Biochemist: The target is a bacterial DUF1059 domain-containing protein: MNTAFSYACKDCEGMEACPGKVIAATKDEVWKLMELHAVVAHGEDPSSWDADTRAYLGTLIKPA

The starting antibody Fv, numbered sequentially along each chain, is: VH: QVQLVQSGAEVKKPGASVKVSCKAFGYGFTKHPMHWVRQAPGQGLEWVGWIFRDEDDTRYAQKFQGRVTMTRDTSISTAYMELSRLRSDDTAVYYCARYRIPRRGGYRAYWGQGTMVTVSS VL: DIQMTQSPSSVSASVGDRVTIACQASQSIDSNLNWYQQRPGKAPQLLIYKASNLESGVPSRFSGSGSGTDFTLTINSLQPEDFATYYCQQSKYSPLTFGGGTKLEIK

In silico complex, binder last:
Amino acid sequence: MNTAFSYACKDCEGMEACPGKVIAATKDEVWKLMELHAVVAHGEDPSSWDADTRAYLGTLIKPA
Amino acid sequence: QVQLVQSGAEVKKPGASVKVSCKAFGYGFTKHPMHWVRQAPGQGLEWVGWIFRDEDDTRYAQKFQGRVTMTRDTSISTAYMELSRLRSDDTAVYYCARYRIPRRGGYRAYWGQGTMVTVSS
Amino acid sequence: DIQMTQSPSSVSASVGDRVTIACQASQSIDSNLNWYQQRPGKAPQLLIYKASNLESGVPSRFSGSGSGTDFTLTINSLQPEDFATYYCQQSKYSPLTFGGGTKLEIK
Repeated sequence: MNTAFSYACKDCEGMEACPGKVIAATKDEVWKLMELHAVVAHGEDPSSWDADTRAYLGTLIKPA
Repeated sequence: QVQLVQSGAEVKKPGASVKVSCKAFGYGFTKHPMHWVRQAPGQGLEWVGWIFRDEDDTRYAQKFQGRVTMTRDTSISTAYMELSRLRSDDTAVYYCARYRIPRRGGYRAYWGQGTMVTVSS
Repeated sequence: DIQMTQSPSSVSASVGDRVTIACQASQSIDSNLNWYQQRPGKAPQLLIYKASNLESGVPSRFSGSGSGTDFTLTINSLQPEDFATYYCQQSKYSPLTFGGGTKLEIK
């Protein structure tokens, strides 16, 4: 069985009100979708996320 | 509320190893990387590396590759830094540090009190 | 690795003076720059994060500016407790590198 990966924005500290969720076949695809969601839904610039922020966000990617 | 408490001072001979501990209180230990930074007497700050989840989630500054190992024990909320093949220029205060960095909102930095490691022949 | 060049390496100043400390990154780090104050014998303490945001409890006489590669810490109206060593640190890329430090001494 192939395992997909997911990220739920509500699981991120400070984003509990956001219902956004992405699911993809690989973690790399989840990262791309997560960044796009941040741009579109929250007006963020993911290129400015620091190293600690990216490490933390990675912990929120789970097998789906 | 967040507090990092480090092990006591160490005196070592060249060629030995040292293992410094850093116990975390009052936060989700596993959610953010633990950084290690050192400072030789009279010198600036030097990033040694970080450990995030386990030995597979470590990153070390290039000058320490092959001599440093960072580990953790989540059951006691403690991170460790071990430096091997010590030489006199490894004499420094070694700090653990952790940052709480929500994607939005406040930023927090927490530092241990430092552990003096003296390497003398 | 990103090299952080900090200047000056030391400065002598009097209480009430304005001091500016520069920090330059070898490539763009956007706004991912931290400033620390370190008193002798103490651990570093965060002053400013993300180039311009004051950490809780830091006096408003401290300010930070810059983005990309060029950053500045300014201390307005120096107080006796401000005589310390100051470090910048980039936080965008591993390894998280520090500037060489600026020692601020009382004249």

Structural biologist: Every structure and effect on binding here comes from computational prediction rather than measurement.

Biochemist: What happens with VH R100->Y, VH R103->V and VL N32->H together?

Structural biologist: Predicted affinity decreases. Originally, VH R100 and R103 form salt bridges with target E13 and E44, respectively, while VL N32 hydrogen-bonds to the target's S48 backbone. Removing two charge pairs may hurt, but the mutant cannot be placed reliably. The start remains the running best.

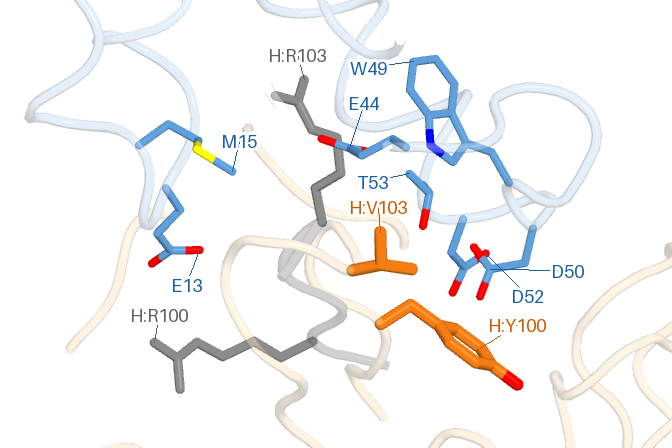
VH R103->V and R100->Y near target E13, M15 and E44, with old side chains gray, new ones orange and target residues blue. These views use one predicted model apiece and draw its polar contacts as dashes; the description keeps to bonds found in a majority of the models.

Biochemist: What about VH W50->V?

Structural biologist: That is predicted to weaken binding. The tryptophan lies against target helix residues A51, D52 and A55. Valine is probably too small to cover that patch, though its placement is uncertain.

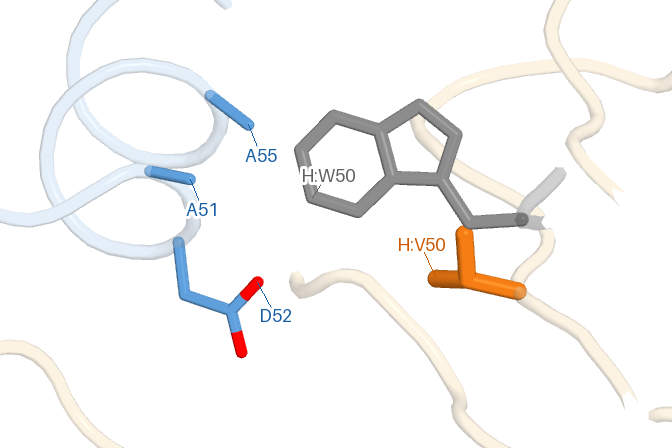
VH W50->V beside target A51, D52 and A55.

Biochemist: And VH F52->L?

Structural biologist: Predicted affinity increases, making this the running best. Both side chains rest against target A55 and T59, so the contacts alone don't explain the gain. Leucine may simply fit the helix surface more comfortably than a rigid ring.

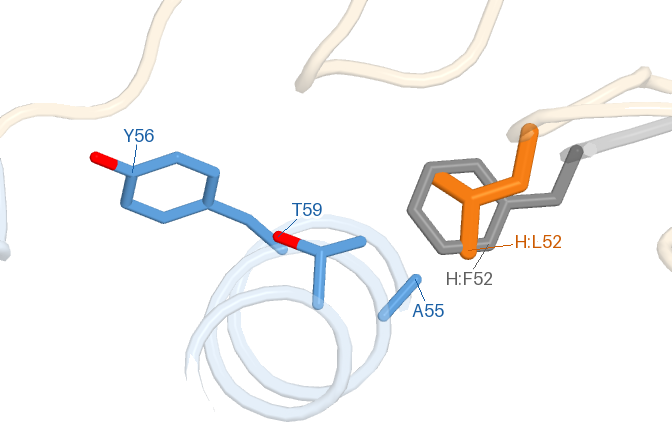
VH F52->L beside target A55, Y56 and T59.

Biochemist: How does VH H32->Y fare with VH L52->F?

Structural biologist: The pair is predicted to weaken binding. VH position 32 trades packing against target Y56 for a hydrogen bond to target E13. Restoring phenylalanine also undoes the previous gain, so the tyrosine's own effect is unclear.

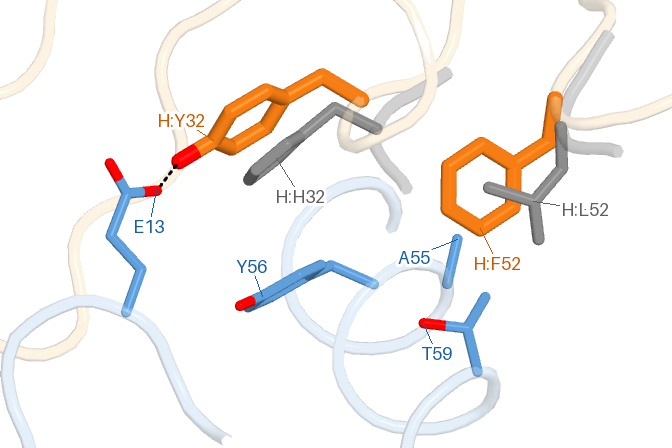
VH L52->F and H32->Y with target E13, A55, Y56 and T59.

Biochemist: What does VH R104->K do?

Structural biologist: Predicted affinity stays about the same. Arginine touches target G14 and M15, whereas lysine finds no lasting partner, suggesting those contacts matter little while the positive charge remains. The running best keeps arginine.

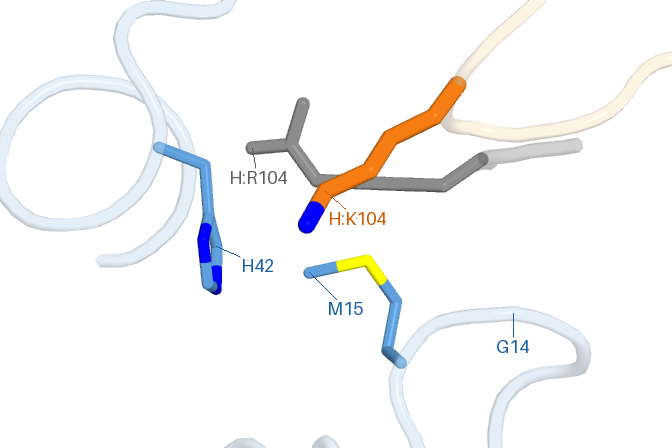
VH R104->K near target G14, M15 and H42.

Biochemist: And VH L52->F with VH R104->Q?

Structural biologist: Predicted affinity decreases. Phenylalanine still meets target A55 and T59, while glutamine keeps target M15 but loses G14. The phenylalanine could account for the decline, so we cannot blame the missing charge.

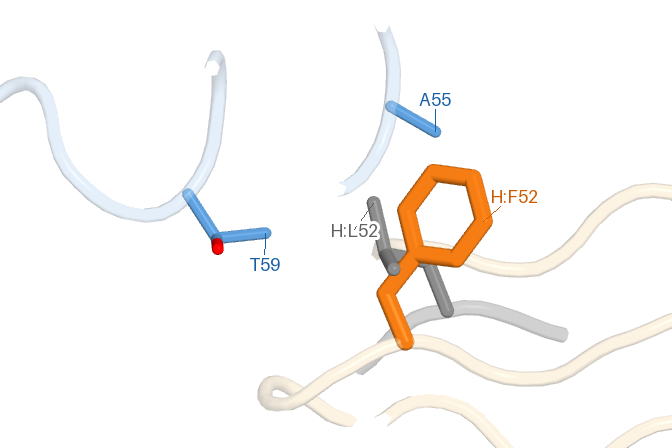
VH L52->F beside target A55 and T59.

Biochemist: What about VH G106->A?

Structural biologist: Predicted affinity is essentially unchanged. Neither residue consistently reaches the target, so the added methyl presumably has little to act on. Glycine stays.

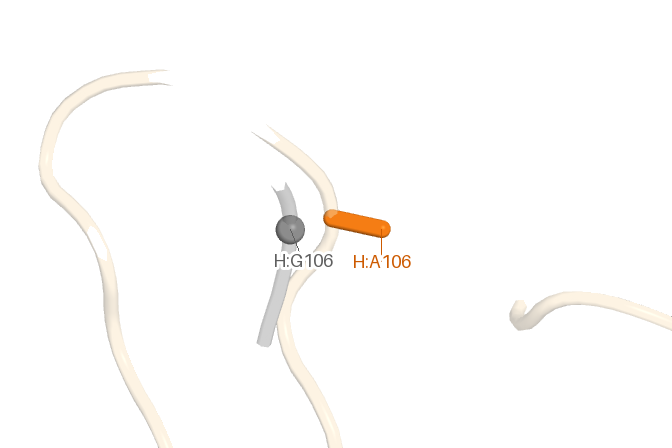
VH G106->A, with no target residue close enough to draw.

Biochemist: How does VL N32->H do alone?

Structural biologist: It is predicted to weaken binding. Histidine keeps the hydrogen bond to the target's S48 backbone and the packing against D50, and adds packing against S48. VH R53 also gains a bond to the target's T59 backbone. These contacts don't explain the loss.

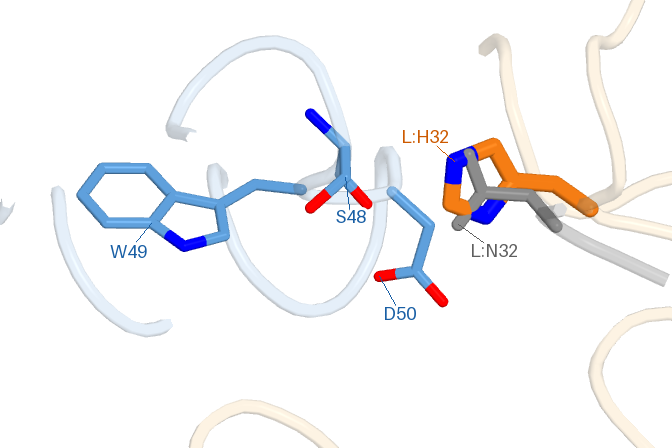
VL N32->H beside target S48, W49 and D50.

Biochemist: What about VH R104->N with VL S91->Y?

Structural biologist: Predicted affinity decreases sharply, and no dependable arrangement emerges. In the running best, VH R104 touches target G14 and M15, and VL S91 shares a backbone hydrogen bond with target A51. Tyrosine might crowd that close approach, but the lost charge could also contribute.

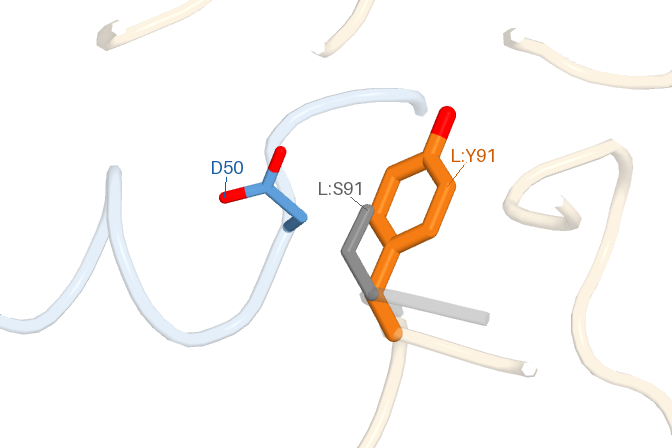
VL S91->Y beside target D50.

Biochemist: And VL K92->N?

Structural biologist: This single swap is predicted to weaken binding greatly. Lysine hydrogen-bonds to the target's S47 backbone. Asparagine may lack the reach, or the charge suited to this acidic target, although the mutant complex is too uncertain to tell.

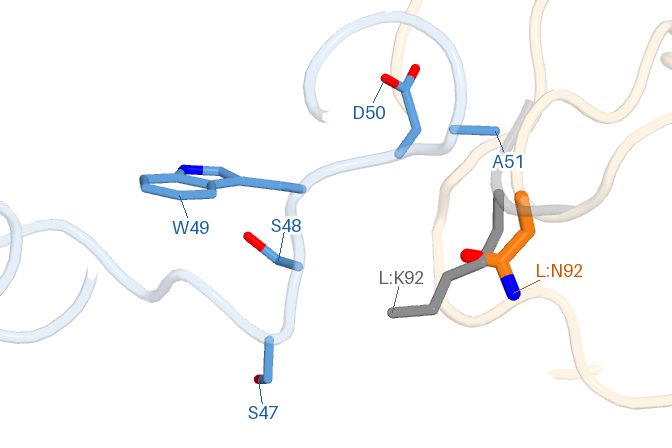
VL K92->N near target S47, S48 and D50.

Biochemist: What comes of VH W50->Y with VH Y107->A?

Structural biologist: A large decrease in predicted affinity. Where tryptophan covers target A51, D52 and A55, tyrosine only grazes A55. VH position 107 loses its faint touch on target D50, and VH K31 leaves target Y56. Reduced helix coverage is a plausible cause, though neither swap is isolated.

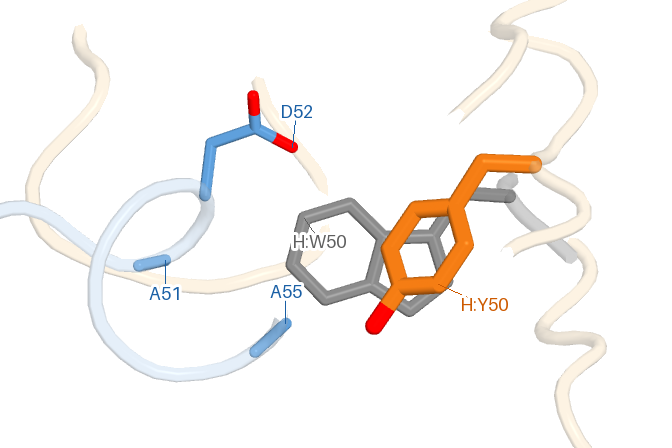
VH W50->Y beside target A51, D52 and A55.

Biochemist: How about VL D30->R, K50->E and K92->V?

Structural biologist: Together they are predicted to weaken binding substantially. VL D30 and K50 only brush the target around S48, while VL K92 bonds to the target's S47 backbone. Losing that bond may matter, but the mutant's contacts cannot be read with confidence.

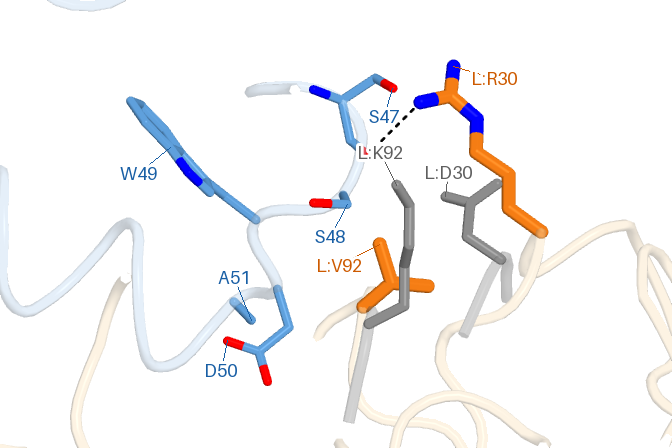
VL K92->V and D30->R near target S47, S48 and D50.

Biochemist: And VH P33->H with VL K92->N?

Structural biologist: Predicted affinity falls steeply, with no trustworthy placement. The swaps remove a proline lying against target D52 and the lysine that reaches target S47. VL K92->N causes a large drop alone, so this says little about the histidine.

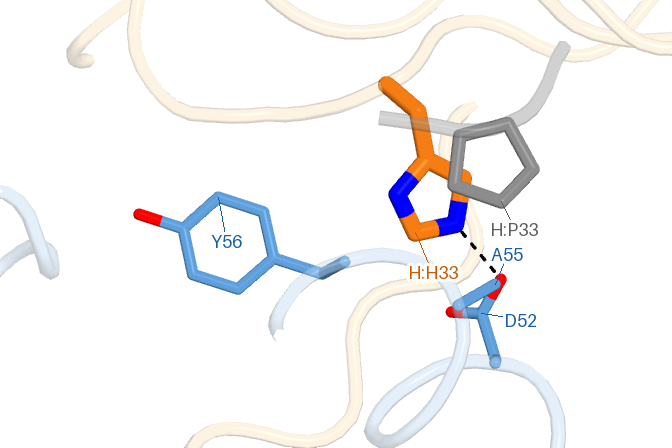
VH P33->H near target D52, A55 and Y56.

Biochemist: What do VH I101->V and R103->F do?

Structural biologist: They are predicted to weaken binding. Valine only skims target D52, where isoleucine packs. Phenylalanine still touches target C12 and E44, but loses arginine's hydrogen bonds to target Y7 and E13 and its salt bridge to E44. VH R104 takes over that bridge, apparently without making up the difference.

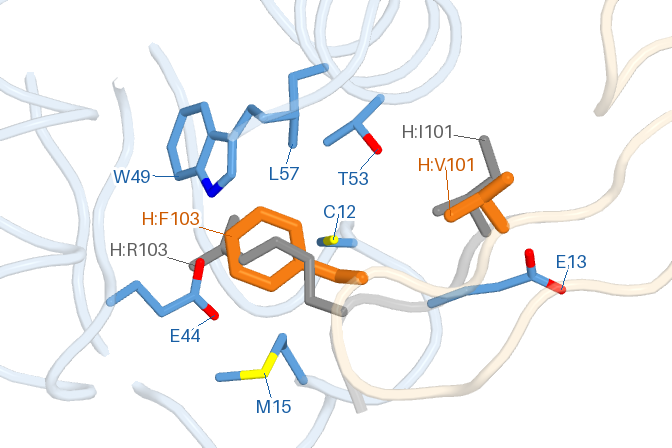
VH R103->F and I101->V near target C12, E44, T53 and L57.

Biochemist: What about VH Y99->N?

Structural biologist: Predicted affinity increases, and the swap joins VH L52 in the running best. Tyrosine hardly reaches target D52, whereas asparagine packs against it and hydrogen-bonds to it. VH P33 and I101 also gain helix contacts, and together these seem to outweigh losses that include VH R100's salt bridge to target E13.

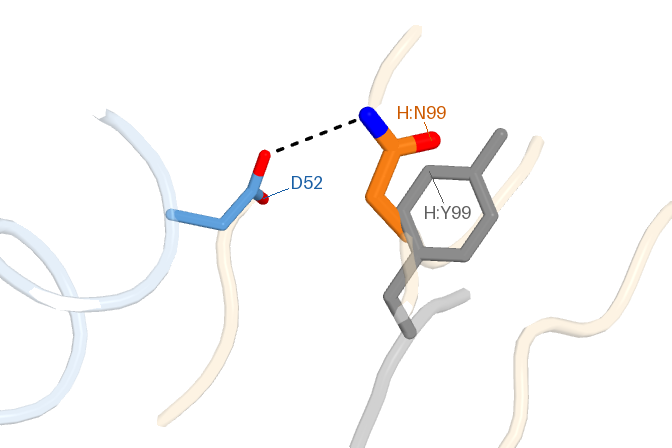
VH Y99->N beside target D52.

Biochemist: And VH R104->E?

Structural biologist: It is predicted to weaken binding greatly. Arginine here just grazes target E13, and glutamate just grazes target T53, but the binder shifts, taking VH K31 and H32 off target Y56. Since lysine is tolerated, repulsion from the acidic target is a reasonable inference.

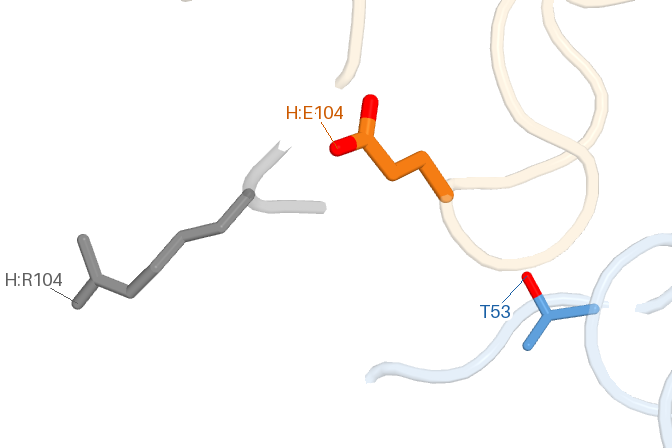
VH R104->E near target T53, with the old binder laid onto the new pose.

Biochemist: How do VH F29->N, VH I101->N and VL S91->R fare?

Structural biologist: They are predicted to strengthen binding, and all three enter the running best. VL R91 keeps the backbone bond to target A51 and adds salt bridges to target D50 and D52. VH N101 replaces helix packing with a hydrogen bond to target T53, while VH position 29 has no steady contact either way. The binder shifts, VH Y27 and H32 bond to target E13, and VH N99 loses its bond to target D52. The charge pairing looks helpful, but the credit belongs to the set.

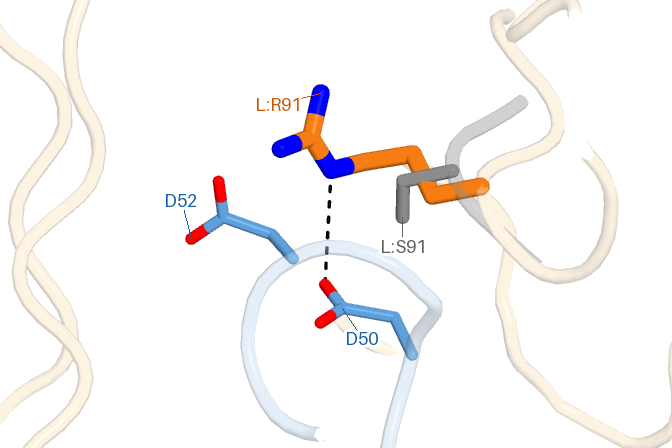
VL S91->R beside target D50 and D52.

Biochemist: What about VH Y27->P with VH N99->Y?

Structural biologist: Predicted affinity increases, so both are kept. Proline gives up tyrosine's contacts with target E13, and either residue at VH position 99 only brushes target D52. VH H32 switches its hydrogen bond from target E13 to D52, while VH L52 loses its helix packing. The switch may help, but the contacts offer no clear explanation.

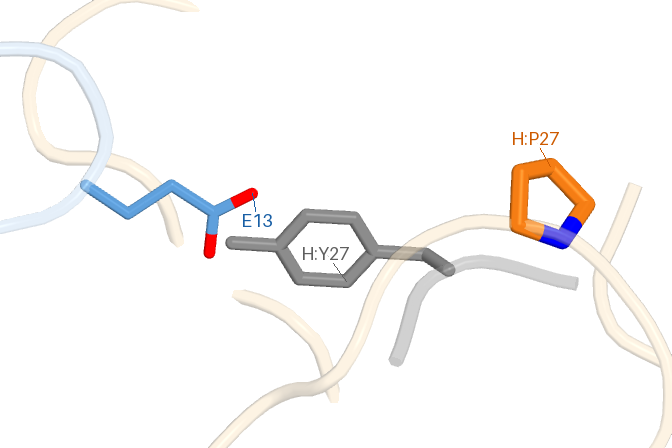
VH Y27->P near target E13.

Biochemist: Which design comes out best overall?

Structural biologist: That one, with a confidently modelled interface and predicted affinity far above the start. It carries VH Y27->P, F29->N, F52->L and I101->N, plus VL S91->R: VH: QVQLVQSGAEVKKPGASVKVSCKAFGPGNTKHPMHWVRQAPGQGLEWVGWILRDEDDTRYAQKFQGRVTMTRDTSISTAYMELSRLRSDDTAVYYCARYRNPRRGGYRAYWGQGTMVTVSS VL: DIQMTQSPSSVSASVGDRVTIACQASQSIDSNLNWYQQRPGKAPQLLIYKASNLESGVPSRFSGSGSGTDFTLTINSLQPEDFATYYCQQRKYSPLTFGGGTKLEIK

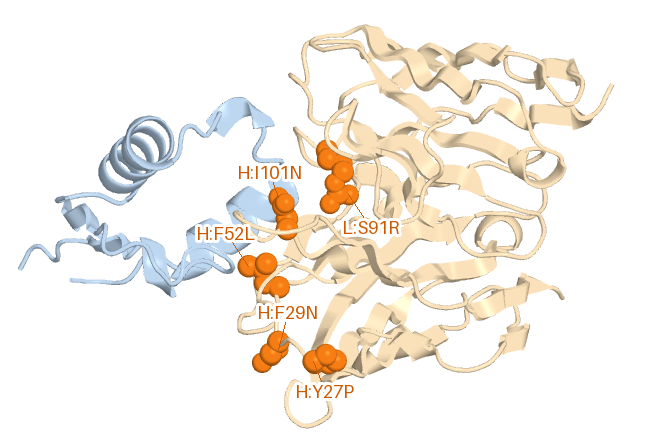
The final complex, with the target pale blue, the binder pale orange and side chains that differ from the start as orange spheres.

Biochemist: So what does this target want from a binder?

Structural biologist: The predictions favor positive charge facing its acidic residues: VH R100 at target E13, VH R103 at target E44, and VL R91 at target D50 and D52. They also favor a broad tryptophan at VH position 50, covering target A51, D52 and A55. Polar side chains complete the interface, with VH H32 and H35 bonding to target D52, VH N101 to target T53, and VL N32 to the target's backbone.

Leucine is preferred to phenylalanine at VH position 52, and lysine to asparagine at VL position 92, although neither holds a steady contact in the final complex. VH position 104 accepts arginine or lysine, and the choice at VH position 99 appears to depend on its surroundings. The predictions argue against shrinking VH W50, putting histidine at VL position 32, or placing a negative charge at VH position 104.